A lysine projects from the strands of the target, a YcxB-like protein domain-containing protein from Bacillaceae, placing a positive charge beside a largely aromatic surface. The binder is a nanobody. All structures and binding effects here are computed rather than measured, and may be mistaken.

Target sequence: MLCSHSYLKVDRRIEDNEQVYEENEQFIRMYHDRITTASDIFYLKDVLDITFKNMSGKKGFLYLHTTRGVYPYLTHEKPDRILQVYKEIKK

Starting nanobody: QLQLVESGGGLVQAGGSLRLSCTASGSTDVMGWFRQGPGKEREFVASIMWDGGKTYYVDSVKGRFTISRDNAKNTLYLQMNSLKSEDTAVYYCAALALGSTRPYSHWGKGTRVTVSS

This is the structural model for those sequences.
Amino acid sequence: MLCSHSYLKVDRRIEDNEQVYEENEQFIRMYHDRITTASDIFYLKDVLDITFKNMSGKKGFLYLHTTRGVYPYLTHEKPDRILQVYKEIKK
Amino acid sequence: QLQLVESGGGLVQAGGSLRLSCTASGSTDVMGWFRQGPGKEREFVASIMWDGGKTYYVDSVKGRFTISRDNAKNTLYLQMNSLKSEDTAVYYCAALALGSTRPYSHWGKGTRVTVSS
């Protein structure tokens, strides 16, 4: 594992006819050949870019731009280490 | 619910051009094009970040296809030039709705492009 960054995984379910949102801490983990998340494995050959959109303070969305689509990850902190490591690997 | 409506598909001779359009019913963070040819899996074609306009392309279309957007019309475009028979496919518009926390995109119903030899 080269680096990791935490994100909030937001899950929706219905309980007693009401929507309930659960937030669970999960991790984006970067390896030499792949990126893993709670739900997905992305091989680096299929990752086109990693970008970050700031929302407020240090919160924002990390986007994985992939050949399967764009995957958003809500983060509490700017994922500077992930962004730097990706740039070095892509070099 | 975000809705995406494609248009502009049709029959064209090899070497010709077409322009696809996709109108979104709401704000998006990212939009793009995928395609599915006969007997093939759906594949990525191009995408554009709505803020800043950064673009991404699959290698097979670089130099021939141009993705663009019109913010005022909430409309995505794909200009396809120098068309080849291997570009024959149903082209799908896809989007990530503004502020979505879910790891999946919204999809249009597709528009058919046929390139005759």

Numbering is sequential along each chain. That lysine, target Lys53, forms salt bridges with binder Asp29 in CDR1 and Asp51 in CDR2, while target Asp49 pairs with binder Lys54. CDR3 lies against target Phe61, Tyr63, Tyr71 and Pro72. Each candidate is made from the current lead, initially the starting nanobody, and compared with it.

Should I expect T101V+R102N to leave binding intact, or change it?

Prediction: Leave it about intact, so neither edit is kept. In CDR3, Val101 retains threonine's contact with target Phe61 and adds Val10. Binder Asn102 removes a positive charge near target Arg12 and only grazes Pro72. Both changes look helpful, and the contacts do not explain the flat result.

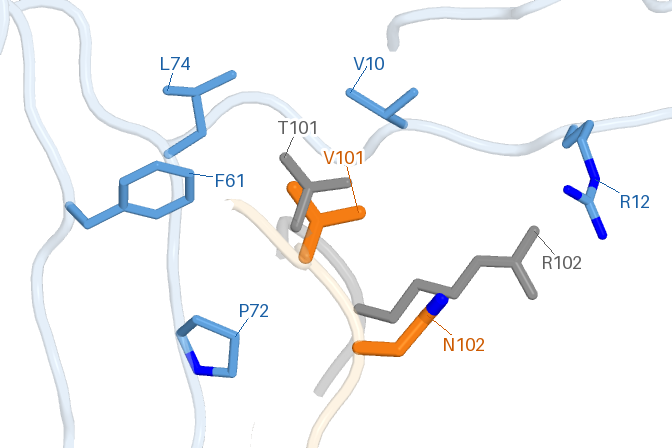
T101V+R102N near target Val10, Arg12, Phe61 and Pro72, with old side chains gray, new ones orange and target residues blue. The close-ups each come from a single predicted structure, whose polar contacts are dashed; only those that persist from model to model count as bonds in the text.

Which direction does binding move with G99F?

Prediction: Nowhere; it stays about flat, and glycine remains. Binder Gly99 hardly reaches target Phe61, whereas phenylalanine rests against both Phe61 and Met55. Extra hydrophobic contact at this spot appears to be worth little.

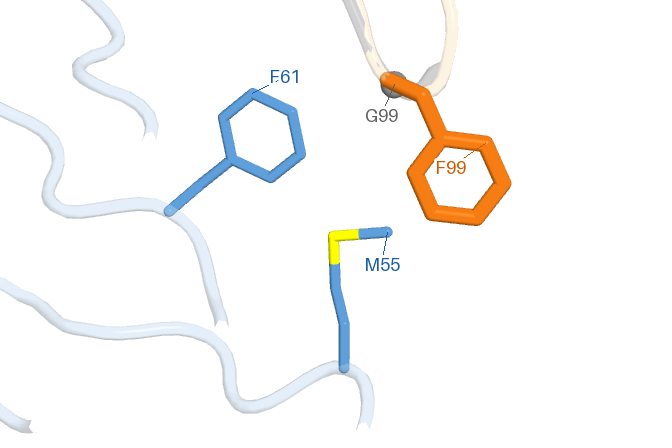
G99F beside target Met55 and Phe61.

Is Y104F a neutral change as far as binding goes?

Prediction: No, it's beneficial, and this candidate becomes the current lead. Binder Tyr104 has no lasting contact with the target, but Phe104 settles against target Gly69 and Val70. Losing the hydroxyl may let the ring sit more comfortably on this nonpolar patch. Binder Val30 also gains contact with target Tyr63, and binder Leu96 with target Val70.

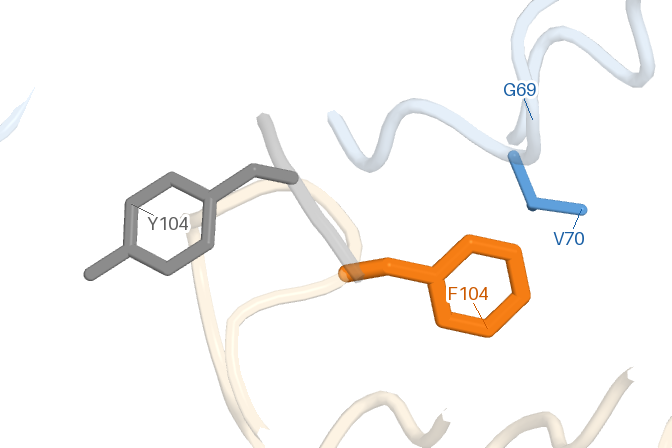
Y104F beside target Gly69 and Val70.

Does M49H favour binding or disfavour it?

Prediction: Disfavours it strongly, so methionine stays. Binder Met49, in CDR2, lies against target Tyr63 and His65, while histidine only brushes these and Thr51. A flexible, nonpolar chain probably fits against the two rings better than a rigid, polar one.

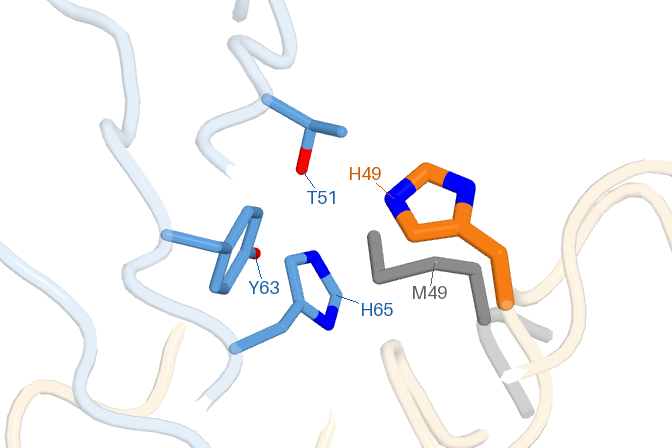
M49H with target Thr51, Tyr63 and His65.

Is the nanobody a worse binder after L96T than the current lead is?

Prediction: Yes, it is expected to bind far worse, and the edit is dropped. Binder Leu96 touches target Tyr63, Val70 and Pro72, and threonine holds none of them steadily. It is probably too short and polar for this hydrophobic cluster, and contacts gained elsewhere do not compensate.

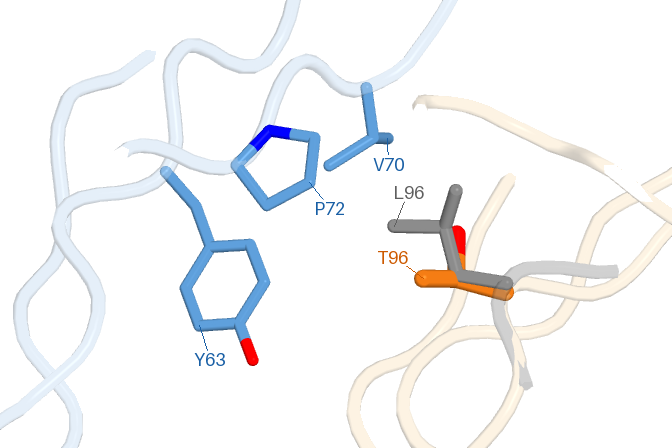
L96T with target Tyr63, Val70 and Pro72.

Should I expect S47I+T101A to leave binding intact, or change it?

Prediction: Change it, much for the worse, so the current lead stands. Binder Ser47 skims target Val70, and binder Thr101 sits against target Phe61 and Leu74. The candidate cannot be placed reliably, so its contacts are unknown. Isoleucine may crowd the interface, or alanine may give up useful packing.

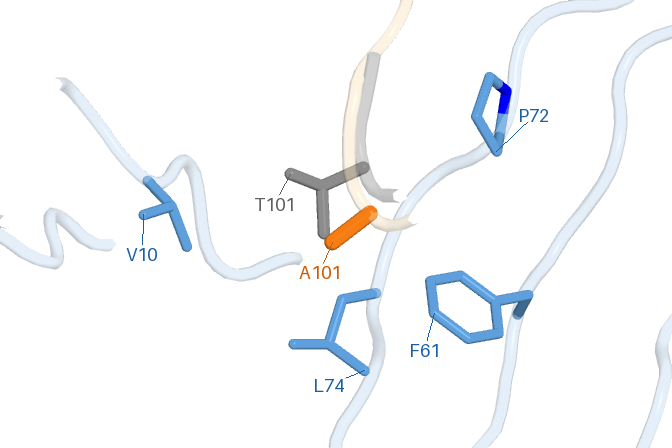
T101A near target Val10, Phe61, Pro72 and Leu74.

Which direction does binding move with Y56N?

Prediction: Steeply downward, and the edit is discarded. Binder Tyr56, in CDR2, covers target Leu48, Asp49 and His65 and hydrogen-bonds to Asp49. Asparagine reaches only target His65, touching it and forming a hydrogen bond. That neutral pairing apparently cannot replace what the ring provides.

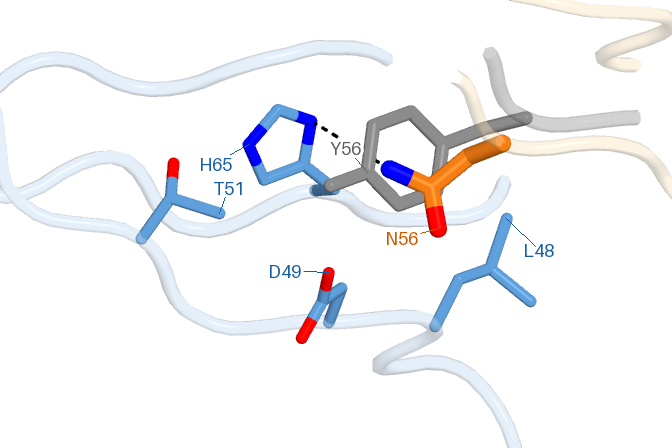
Y56N with target Leu48, Asp49, Thr51 and His65.

Is D29R+K54D neutral as far as binding goes?

Prediction: No, it's detrimental, and neither edit is kept. Binder Arg29 still hydrogen-bonds to target Tyr63 and touches Lys53, but the salt bridge is gone. Binder Asp54 loses the bridge to target Asp49, and some packing on target Tyr63 and Val70 disappears elsewhere. Both edits reverse a complementary charge, a likely cause, though their shares cannot be separated.

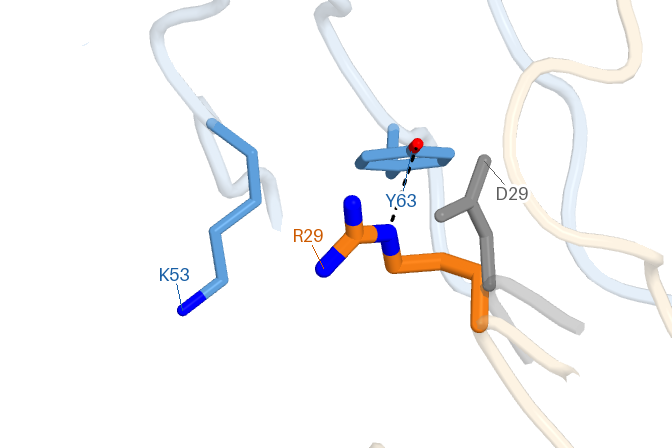
D29R beside target Lys53 and Tyr63.

Does T101V alone favour binding or disfavour it?

Prediction: Neither, it seems, so threonine stays. Valine keeps target Phe61 and trades Leu74 for Val10. The two side chains have similar shapes, which suggests that threonine's hydroxyl matters little here.

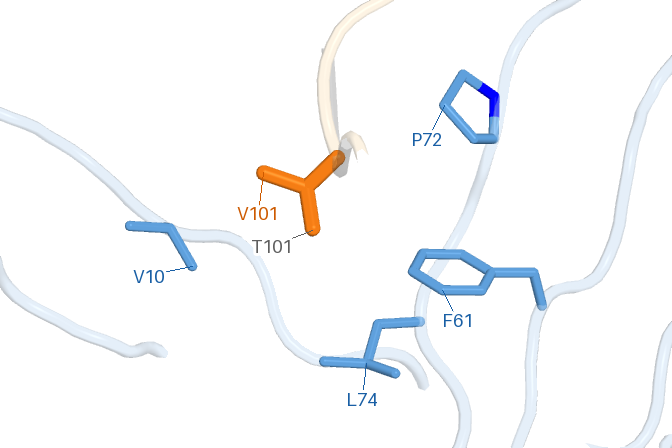
T101V near target Val10, Phe61, Pro72 and Leu74.

Is the nanobody a worse binder after D29S+S47M than the current lead is?

Prediction: Yes, far worse in the model, and both edits are dropped. No dependable arrangement of the complex emerges. Serine cannot reproduce binder Asp29's salt bridge to target Lys53, and methionine may be too large where binder Ser47 approaches target Val70. Both candidates that enlarge position 47 fare badly, but each carries a second edit.

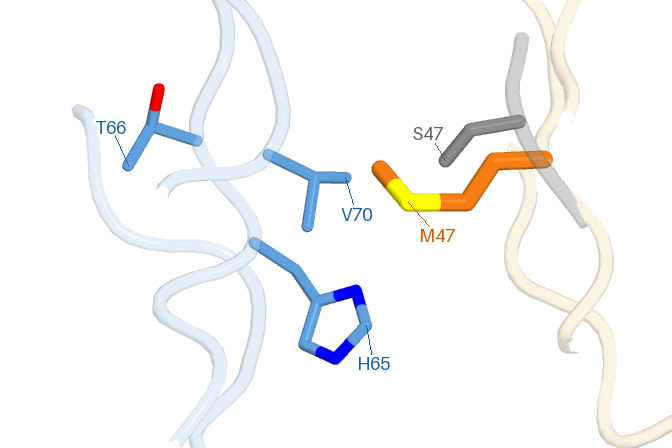
S47M near target His65, Thr66 and Val70.

Should I expect G52N+Y56D to leave binding intact, or change it?

Prediction: Change it, for the better, and both edits join the current lead. Binder position 52 makes no stable target contact before or after. Binder Asp56 gives up tyrosine's contacts with target Leu48 and Asp49, but touches and hydrogen-bonds to His65. Elsewhere, binder Asp29, Phe44 and Lys54 gain packing on target Tyr63, Arg68 and Asp49 respectively, while binder Val30 leaves target Tyr63.

Asparagine at 56 makes the same direct contacts and fares badly, so these alone do not explain the gain. A negative charge may suit the histidine better, or binder Asn52 may help shape CDR2. Neither edit is tested alone.

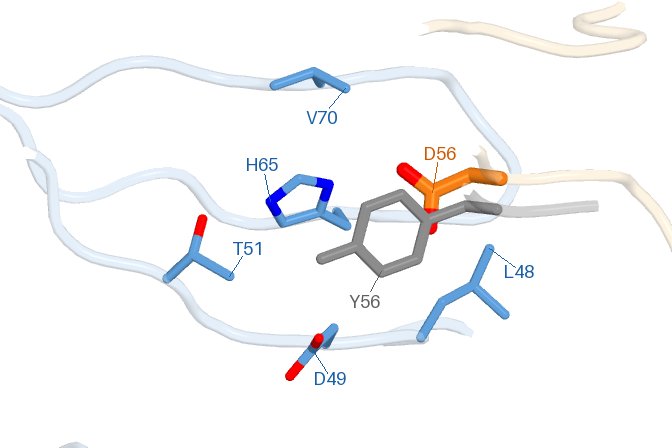
Y56D with target Leu48, Asp49, Thr51, His65 and Val70.

Which direction does binding move with D29F+K54H?

Prediction: Sharply downward, leaving the current lead unchanged. The edits remove the charges that pair with target Lys53 and Asp49, along with the long lysine chain lying against target Thr51 and His65. The candidate's placement is too uncertain to read new contacts, but losing both salt bridges is a plausible cause.

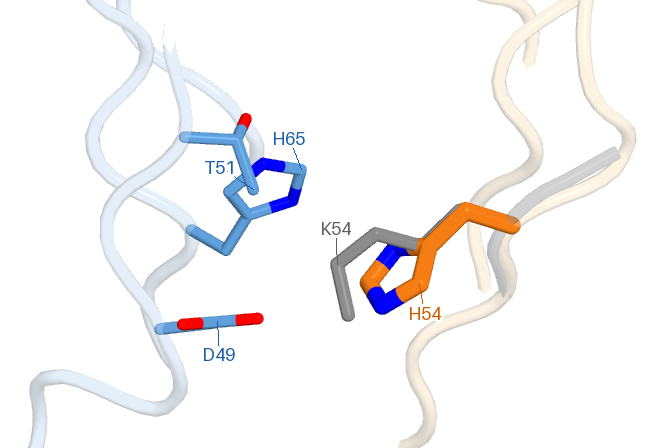
K54H, overlaid on the earlier design's pose, with target Asp49, Thr51 and His65.

Is D56L+G99W a neutral change for binding?

Prediction: No, it's highly detrimental, and is not carried forward. Binder Leu56 touches target Asp49 and His65 but cannot make aspartate's hydrogen bond. Binder Trp99 spreads over target Lys53, Met55 and Phe61, where glycine made almost no contact. The lost polar interaction may be responsible, or tryptophan may disturb the lysine's surroundings in a way the tolerated phenylalanine does not.

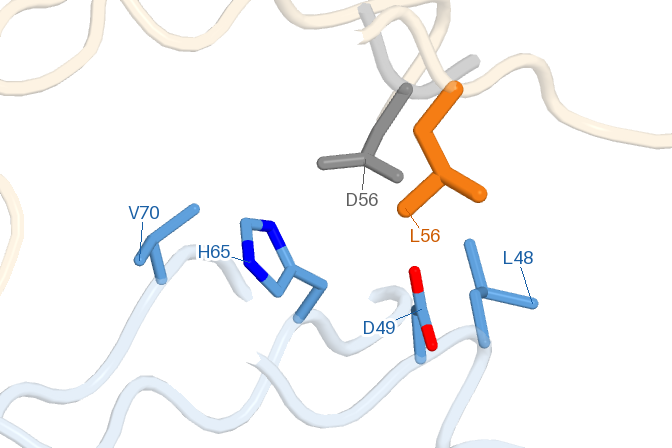
D56L with target Leu48, Asp49, His65 and Val70.

Does P103M favour binding or disfavour it?

Prediction: Disfavours it heavily, so proline stays. Both residues rest on target Tyr71, and the only contact lost is binder Asp29's packing on target Tyr63. That hardly explains so large a drop. Proline's rigid backbone may help hold CDR3 in shape.

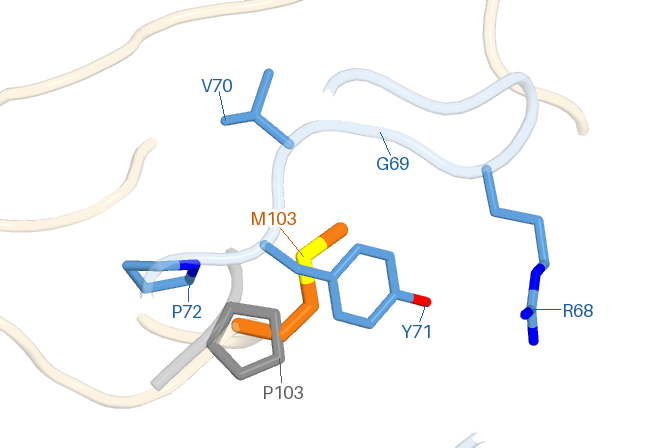
P103M along target Arg68 to Pro72.

Is the nanobody a worse binder after T101W than the current lead is?

Prediction: Yes, it is expected to bind worse, and threonine is retained. Tryptophan reaches target Val10 but loses Phe61 and Leu74. Since valine is tolerated, the large ring probably fails to fit where a compact side chain can.

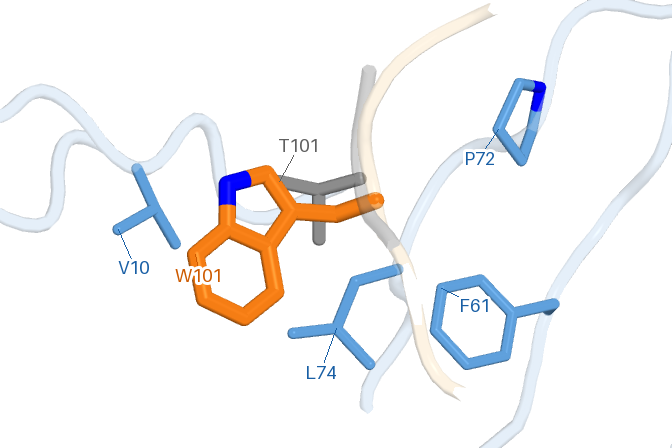
T101W near target Val10, Phe61, Pro72 and Leu74.

Should I expect L96I to leave binding intact, or change it?

Prediction: Change it, for the better, and the edit is kept. In the current lead, binder Leu96 contacts only target Pro72, whereas isoleucine meets both Val70 and Pro72. Branching nearer the backbone seems to improve the fit while keeping the nonpolar bulk that threonine lacks. The gain comes even though binder Asp29 loses its hydrogen bond and packing with target Tyr63.

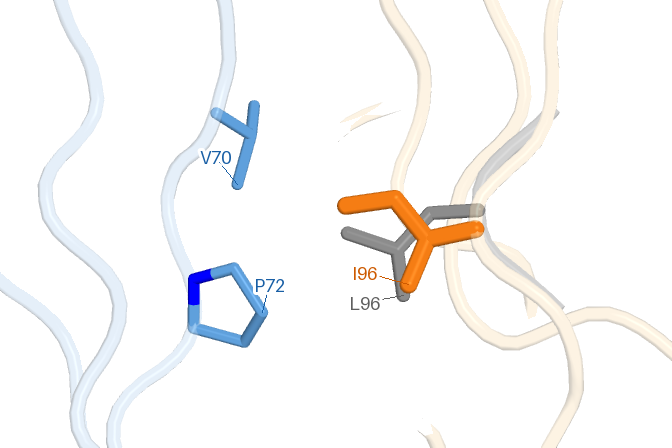
L96I beside target Val70 and Pro72.

The best design overall carries G52N+Y56D+L96I+Y104F. It is predicted to bind far better than the start, with a confidently modelled interface.

Final sequence: QLQLVESGGGLVQAGGSLRLSCTASGSTDVMGWFRQGPGKEREFVASIMWDNGKTDYVDSVKGRFTISRDNAKNTLYLQMNSLKSEDTAVYYCAAIALGSTRPFSHWGKGTRVTVSS

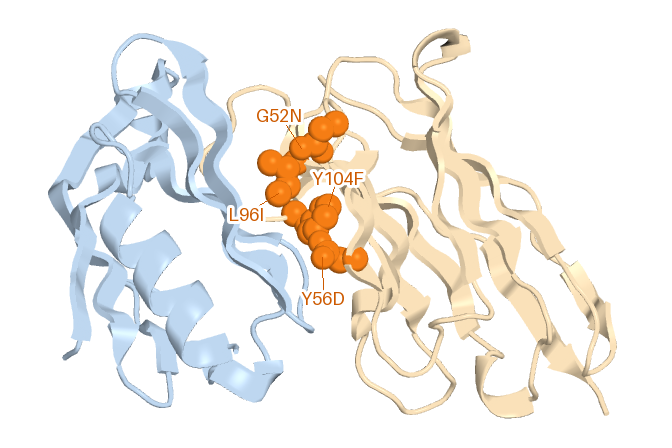
The final complex, with the target pale blue, the binder pale orange and side chains that differ from the start as orange spheres.

For this target, the predictions favour hydrophobic side chains around its Gly69, Val70 and Pro72, supplied by binder Ile96 and Phe104. They also favour binder Met49 against target Tyr63 and His65, binder Pro103 on target Tyr71, and a compact threonine or valine at binder position 101 beside target Phe61. Around these they favour complementary charges: binder Asp29 and Asp51 at target Lys53, and binder Lys54 at target Asp49. Binder Asp56, hydrogen-bonded to target His65, does well in the company of binder Asn52.

The predictions argue against the polar replacements tried at binder positions 49 and 96, asparagine at 56, tryptophan at 101 and methionine at 103. From paired edits only, they also discourage bulk at 47 and giving up the charges at 29 and 54. A large ring at 99 adds contact with no predicted benefit.